Scientist: The target is FlgN, a flagellar biosynthesis protein from Hafniaceae, and the binder is a 63-residue minibinder.

Target sequence: MTTPAQKVNTLIQDIVSDRKIYIELIGQLEKQRAYIIARNADDLSTLNHELVENYQRLTESAQKRHDILQSLGVAGGRKGITDLFARLPEQHQPKINALWADLEQQARRCKEINERNGVMLNMQQDIVNNLINVAQPEAYLYQEG

Starting binder: MKSREEIRQMIREVAKLFKAFDSVAKHVLKNGGDQKGYDTLIFFLLALYKFQDEIFELLIEEE

The two are predicted to dock like this:
Amino acid sequence: MTTPAQKVNTLIQDIVSDRKIYIELIGQLEKQRAYIIARNADDLSTLNHELVENYQRLTESAQKRHDILQSLGVAGGRKGITDLFARLPEQHQPKINALWADLEQQARRCKEINERNGVMLNMQQDIVNNLINVAQPEAYLYQEG
Amino acid sequence: MKSREEIRQMIREVAKLFKAFDSVAKHVLKNGGDQKGYDTLIFFLLALYKFQDEIFELLIEEE
């Protein structure tokens, strides 16, 4: 039987681990952009699998965090984290709240970088569609048939 | 709970797309940068981008 103090320690270690995964993802998303520009299909293939592995790790971590919070008698999400941290010794609250806020910031940065990559991908697709439309717009569509 | 199951399903669908991506990527490398092959890779990367946007949104909502 795990004690409440051990559960809180595990939760904090999980948050630190997730932060490292998000920082890894930031670098991978920057690499993704670079490989798209370079048309580096082989490295993109490898990177895609690495990205998926990290998404699986974060999903499993989110489930573990949810279960720990519920076993401590709080809600399984952001509200539960906030409620739990408010019950910890006051001297520890600034550092722990900063850790949680930093985790959210890393995740939002991943989303921002991904959005930038999406703009680039849409522009590349538009260039291809424009070339097809100028030369032979209907021929590309009829190749399906 | 529902959002995490949604993410797991999305990851499984993306894994299927990556098998096709890998095959096309090998073809592109073998044939010296086939433009049609690369255009197909862009299509898969657009799908991945949309999937990643939703995953990060769901993870932010949980965190």

Where do they meet?

Colleague: The binder's two helices lie along a mostly helical surface that mixes hydrophobic and polar side chains. Every structure and binding effect we discuss is computed, not measured. Each round mutates the baseline, meaning the best binder so far.

Scientist: Would D22→Q hurt how this binder sticks to the target?

Colleague: Yes, it's predicted to hurt. In the binder's first helix, D22 hydrogen-bonds to target S45 and H49. Glutamine touches both but bonds only to H49, so the shorter aspartate seems a better fit, and it stays.

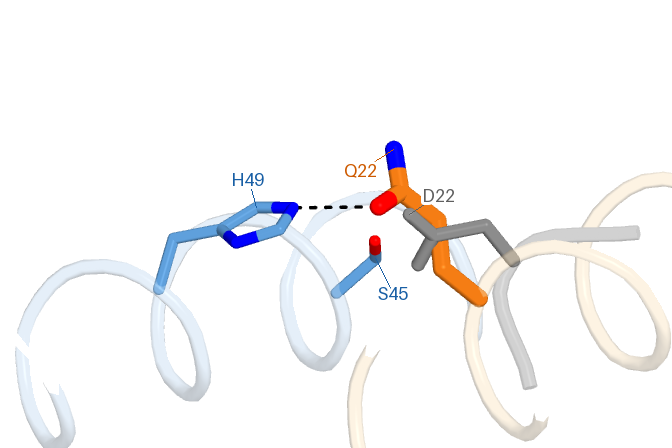
D22→Q beside target S45 and H49, with the old side chain gray, the new one orange and target residues blue. These views use one predicted model apiece and draw its polar contacts as dashes; some don't hold up in repeat predictions, and the text doesn't count them.

Scientist: Should F21→Y go into affinity maturation?

Colleague: No, it's expected to undermine binding. Either ring on the first helix rests against target L44 and S45. The added hydroxyl gains no hydrogen bond to the target, so it may shed water without compensation.

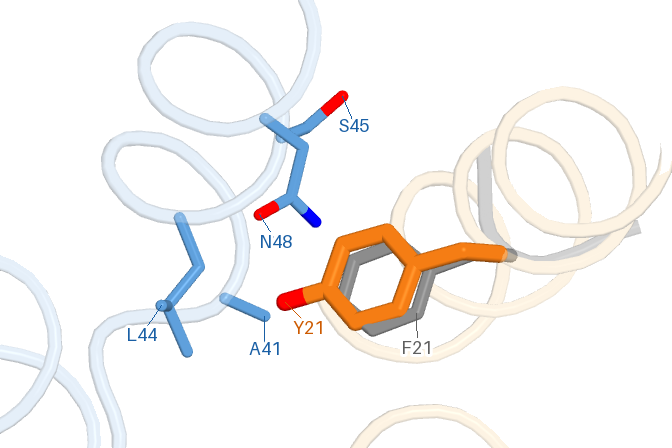
F21→Y with target A41, L44, S45 and N48.

Scientist: In which direction does I11→V + Y49→R push binding?

Colleague: Sharply downward in the prediction, so neither is kept. In the first helix, position 11 trades target Y55 and Q56 for T59. In the second, position 49 still touches target G118 but loses its packing and backbone hydrogen bond with N114. The whole binder shifts, and neither mutation can be blamed alone.

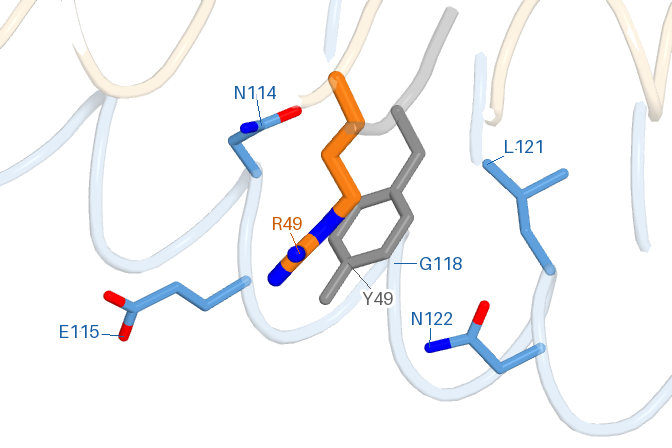
Y49→R with target N114, E115, G118, L121 and N122.

Scientist: Is the Y49→N variant worse at binding than the baseline?

Colleague: No, it's predicted to be better, and it becomes the baseline. Asparagine keeps the backbone hydrogen bond to target N114, adds bonds to that residue's side chain and backbone, and touches target L121. A compact amide, able to donate and accept hydrogen bonds, probably suits this spot better than a ring.

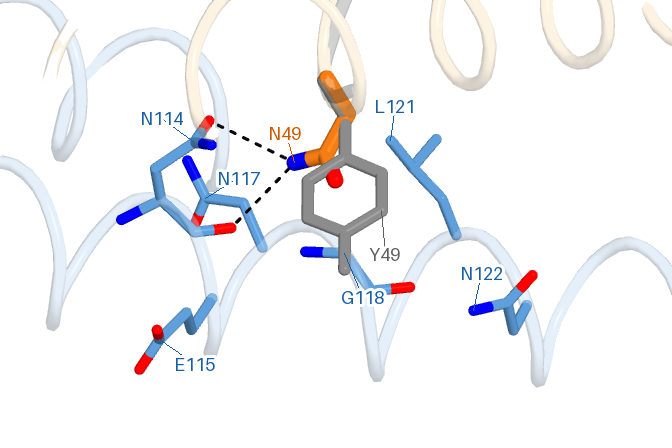
Y49→N with target N114, N117, G118 and L121.

Scientist: Would R4→H + D53→N weaken the binder's hold?

Colleague: No, no real effect is expected, so the baseline stands. Early in the first helix, histidine lies against target A62, Q63 and H66, as arginine does. In the second helix, position 53 gives up a salt bridge to target K111 but also removes a negative charge near target E115.

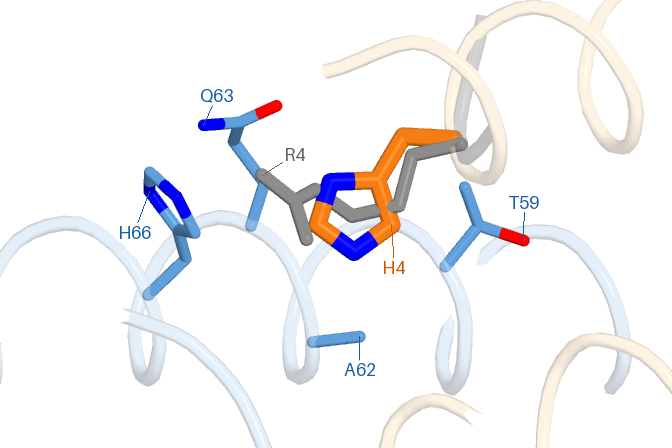
R4→H with target T59, A62, Q63 and H66.

Scientist: Should D53→N go forward by itself?

Colleague: It's optional, since computed binding seems unaffected, and D53 stays. Asparagine replaces the salt bridge to target K111 with a hydrogen bond to target N114. That bond and less repulsion from target E115 may offset the loss.

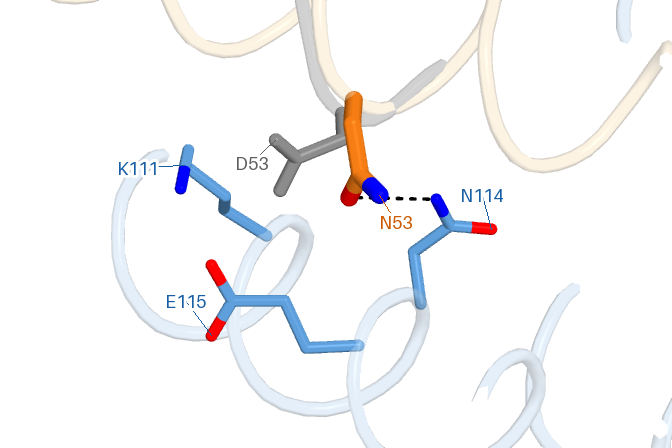
D53→N with target K111, N114 and E115.

Scientist: Which way does A25→M move binding?

Colleague: Downward, as modelled, so alanine remains. This first-helix residue sits against target A41, while methionine reaches to target L44 instead. The helices may be too close here to take a long side chain comfortably.

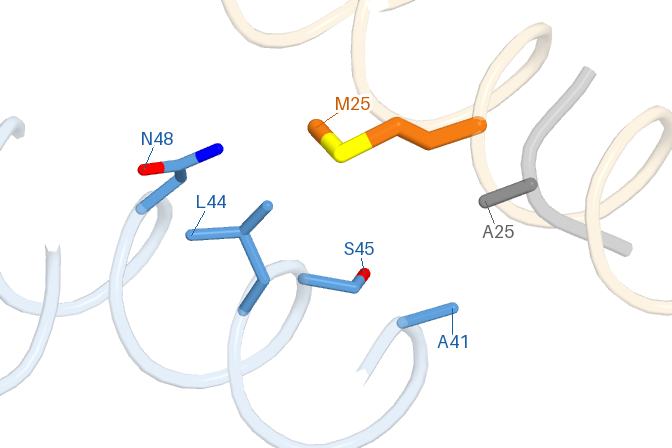
A25→M with target A41, L44, S45 and N48.

Scientist: Does L45→V + D53→Y bind less well than the baseline?

Colleague: Yes, it's predicted to be far worse and is dropped. In the second helix, L45 nestles among target I36, L44 and L121, and the shorter valine exchanges I36 for target Q32. Tyrosine lies against target K111 and E115 without the salt bridge. The binder also moves, and either mutation could be responsible.

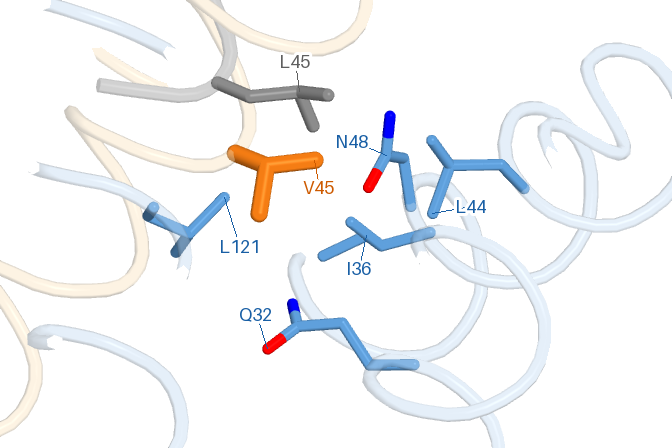
L45→V with target Q32, I36, L44, N48 and L121.

Scientist: Would F18→R + I60→L hurt binding?

Colleague: Yes, that's the prediction, so neither carries forward. The first helix's F18 covers target N48, H49 and V52, whereas arginine retains only V52. Late in the second helix, leucine keeps target A107 and R108 but swaps K111 for E104. The binder repositions. Losing the broad ring is a plausible cause, though it isn't isolated.

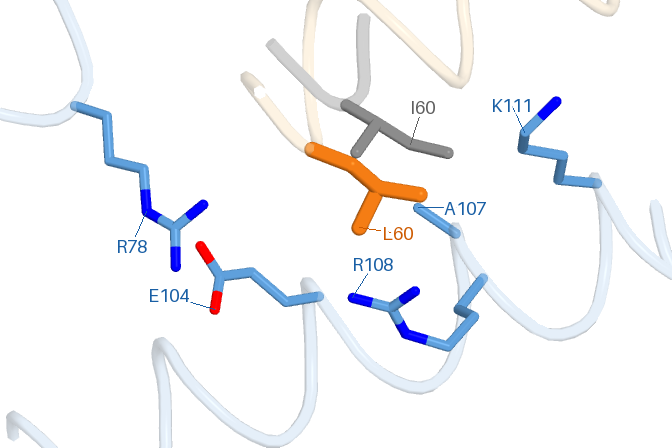
I60→L with target R78, E104, A107, R108 and K111.

Scientist: Is A25→Y worth including?

Colleague: No, it's expected to weaken binding. Tyrosine keeps target A41 and reaches target S45, but binder F21 loses its contact with S45, and binder D22 its hydrogen bond to target H49. Together with the methionine result, this suggests that position 25 needs to stay small.

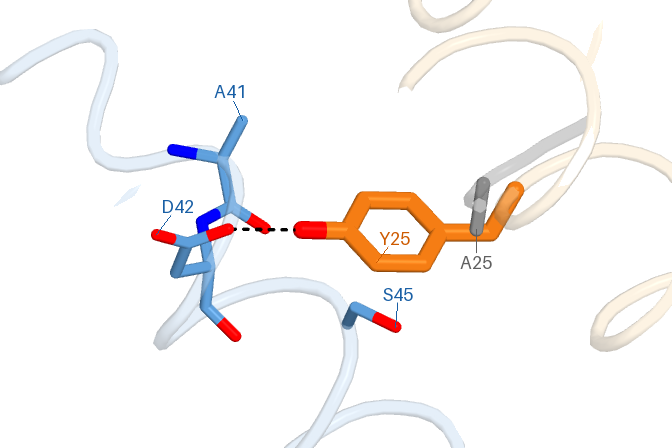
A25→Y with target A41, D42 and S45, the old binder laid onto the new pose.

Scientist: Where does L46→Q + E63→L take binding?

Colleague: Upward, by prediction, and both join the baseline. In the second helix, glutamine stays against target Q125, loses target L121 and hydrogen-bonds to target N122. At the binder's tail, leucine trades a salt bridge with target R65 for packing against target W100, L103 and E104. Binder R8 also gains a salt bridge to target E60, while binder E57 loses one to target K111. Each new side chain seems to match its surroundings, but the credit belongs to the pair.

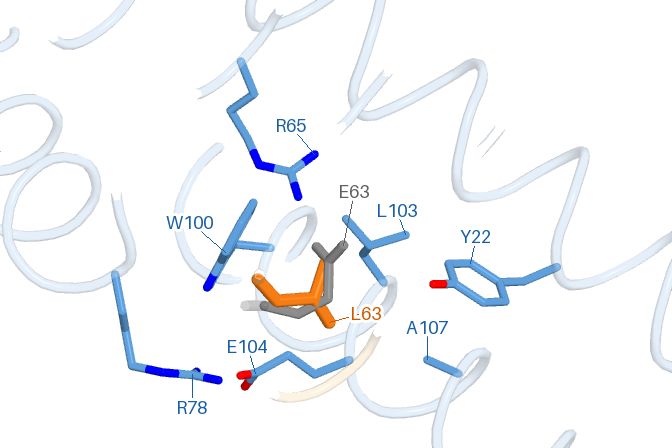
E63→L with target R65, W100, L103 and E104.

Scientist: Is Y38→H a poorer binder than that baseline?

Colleague: Yes, it's modelled as poorer, so tyrosine stays. Both rings lean on target R39 from the second helix, but only tyrosine hydrogen-bonds to the backbone of target I36. Histidine probably can't reach as far as that hydroxyl.

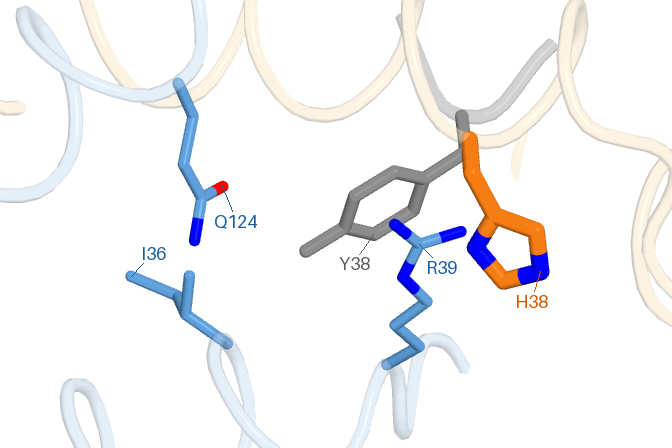
Y38→H with target I36, R39 and Q124.

Scientist: Would E54→D loosen the complex?

Colleague: No, little change is predicted, and it isn't adopted. Neither acid at this second-helix position has a lasting contact with the target. New contacts appear elsewhere, with target P137 and L141, but bring no evident benefit.

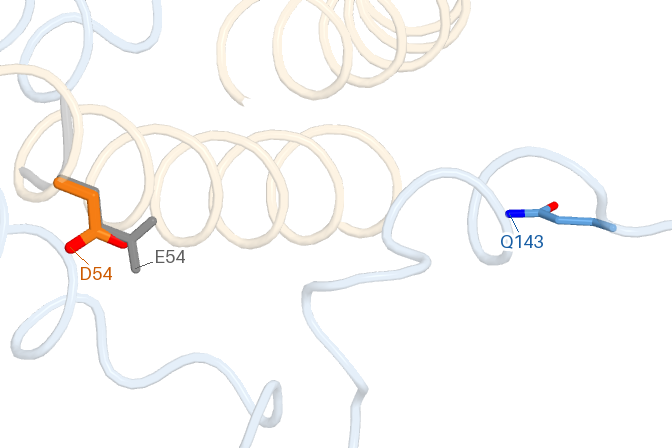
E54→D with target Q143.

Scientist: Should L45→F be taken forward?

Colleague: It's optional, with computed binding about level, so leucine remains. The ring keeps target I36 and L121, loses L44, and adds Q32 and N117. Meanwhile, binder D22 loses its hydrogen bond to target H49. The gains and losses may cancel.

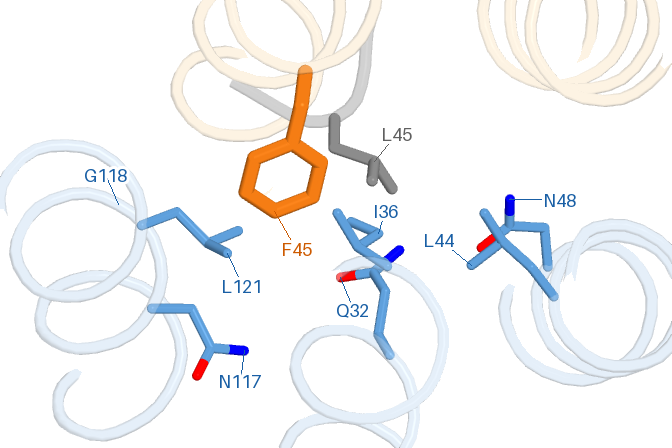
L45→F with target Q32, I36, L44, N117 and L121.

Scientist: In which direction does F51→M + Q52→M push affinity?

Colleague: Downward in the prediction, so both second-helix mutations are set aside. Position 51 has no stable target contact either way. Binder Q52 hydrogen-bonds to target Y55 and N114, while methionine only rests on Y55. The missing bonds are the likelier cause, though an indirect effect from position 51 is possible.

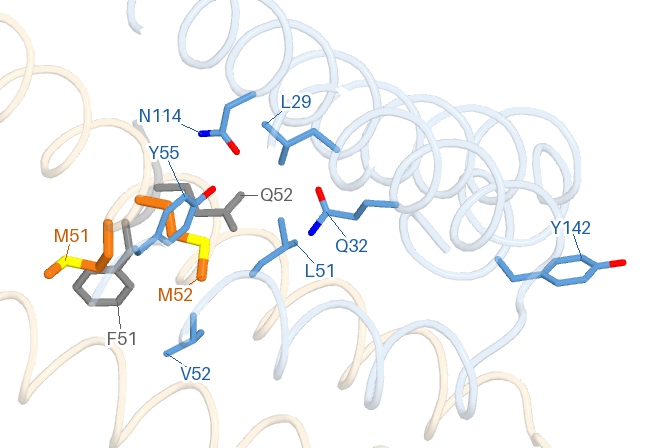
F51→M + Q52→M with target L29, Q32, Y55 and N114.

Scientist: Is Q52→F + F56→K worse at binding than the baseline?

Colleague: Yes, it's predicted to be much worse and isn't kept. The variant can't be placed reliably, so its contacts are unknown. It removes the amide that bonds to target Y55 and N114, along with a second-helix ring seated among target L29, Y55, C110, K111 and N114. Putting a positive charge in that partly hydrophobic pocket could be costly, but the two effects can't be separated.

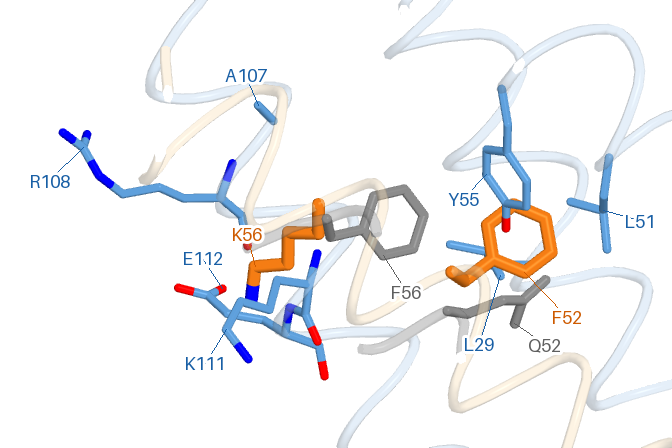
Q52→F + F56→K laid onto the earlier design's pose, with target L29, L51, Y55 and K111.

Scientist: Would R8→N harm binding?

Colleague: No, it's expected to make little difference, and arginine stays. From the first helix, R8 touches target T59, forms a salt bridge with E60 and hydrogen-bonds to Q63. Asparagine only grazes T59. The contacts don't clearly explain why that costs so little.

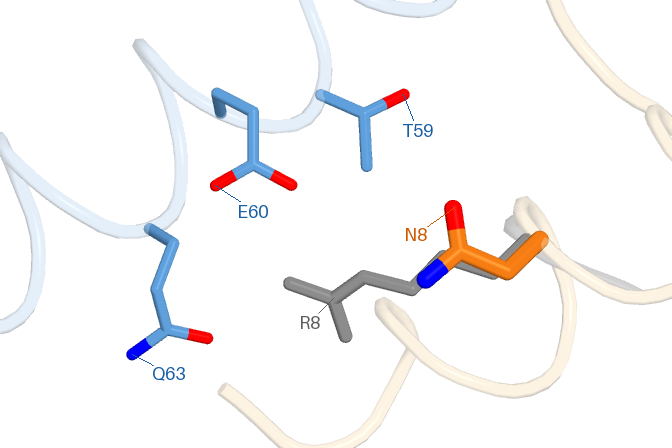
R8→N with target T59, E60 and Q63.

Scientist: Does E61→D belong in affinity maturation?

Colleague: It's optional, as modelled binding seems unchanged, and the baseline holds. Near the end of the second helix, neither residue consistently engages the target, so shortening the side chain probably has little to disturb.

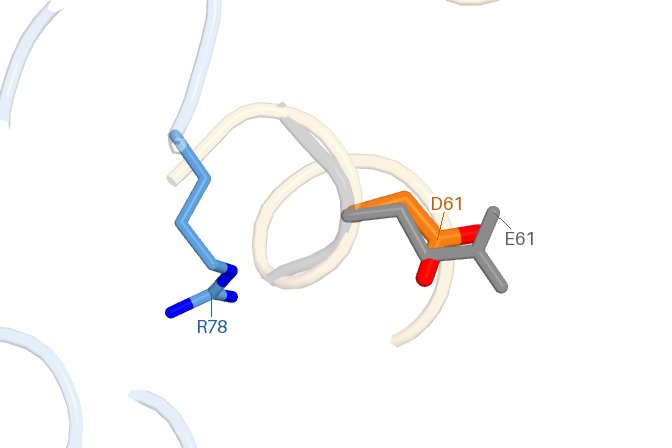
E61→D with target R78.

Scientist: Which way does R4→V send binding?

Colleague: Upward, as predicted, so it's kept. Arginine touches target A62, Q63 and H66 and hydrogen-bonds to Q63. Valine sits against target T59 and Q63, and binder M1 also settles on Q63. Since histidine brings no gain in its paired round, compact hydrophobic packing may matter more than simply removing the charge.

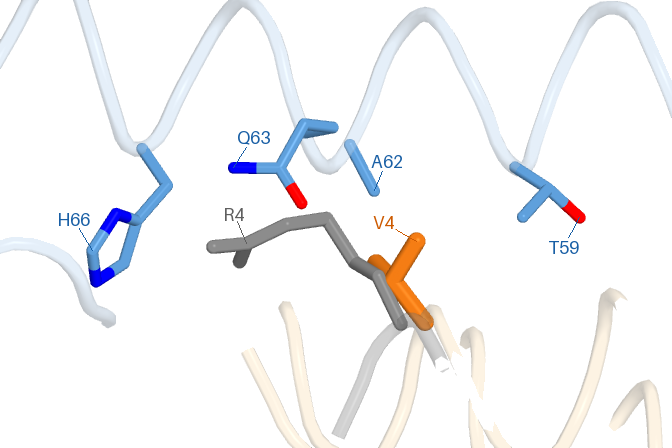
R4→V with target T59, A62, Q63 and H66.

Scientist: Which design comes out best overall?

Colleague: The one carrying R4→V + L46→Q + Y49→N + E63→L. It's predicted to bind far better than the start, and its interface is modelled with confidence.

Final binder: MKSVEEIRQMIREVAKLFKAFDSVAKHVLKNGGDQKGYDTLIFFLQALNKFQDEIFELLIEEL

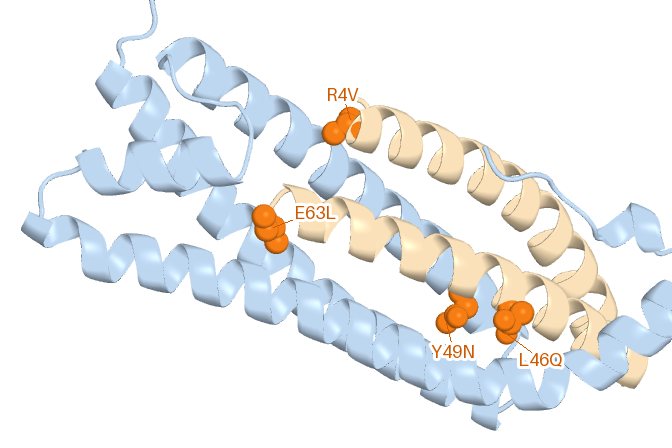
The final complex, with the target pale blue, the binder pale orange and the side chains that differ from the start as orange spheres.

Scientist: So what does this target want from a binder?

Colleague: The predictions favor hydrophobic packing along both helices, interspersed with well-placed hydrogen bonds. On the binder's first helix, that means a compact valine at 4, phenylalanines at 18 and 21, aspartate at 22 for target S45 and H49, and a small residue at 25.

On the second, they favor Y38 reaching the backbone of target I36, leucine or phenylalanine at 45, and amides at 46, 49 and 52 for target N122, N114 and Y55. Binder F56 fills the pocket by target L29 and Y55, and a terminal leucine meets target W100 and L103. Support for binder positions 18, 46, 52, 56 and 63 comes only from paired mutations, while 8, 53, 54 and 61 each tolerate a polar replacement.

They argue against bulk at binder position 25, a hydroxyl on the ring at 21, and losing the hydrogen bonds at 22, 38 or 52. More tentatively, they disfavor shrinking 11 or 45, or placing a positive charge at 18, 49 or 56.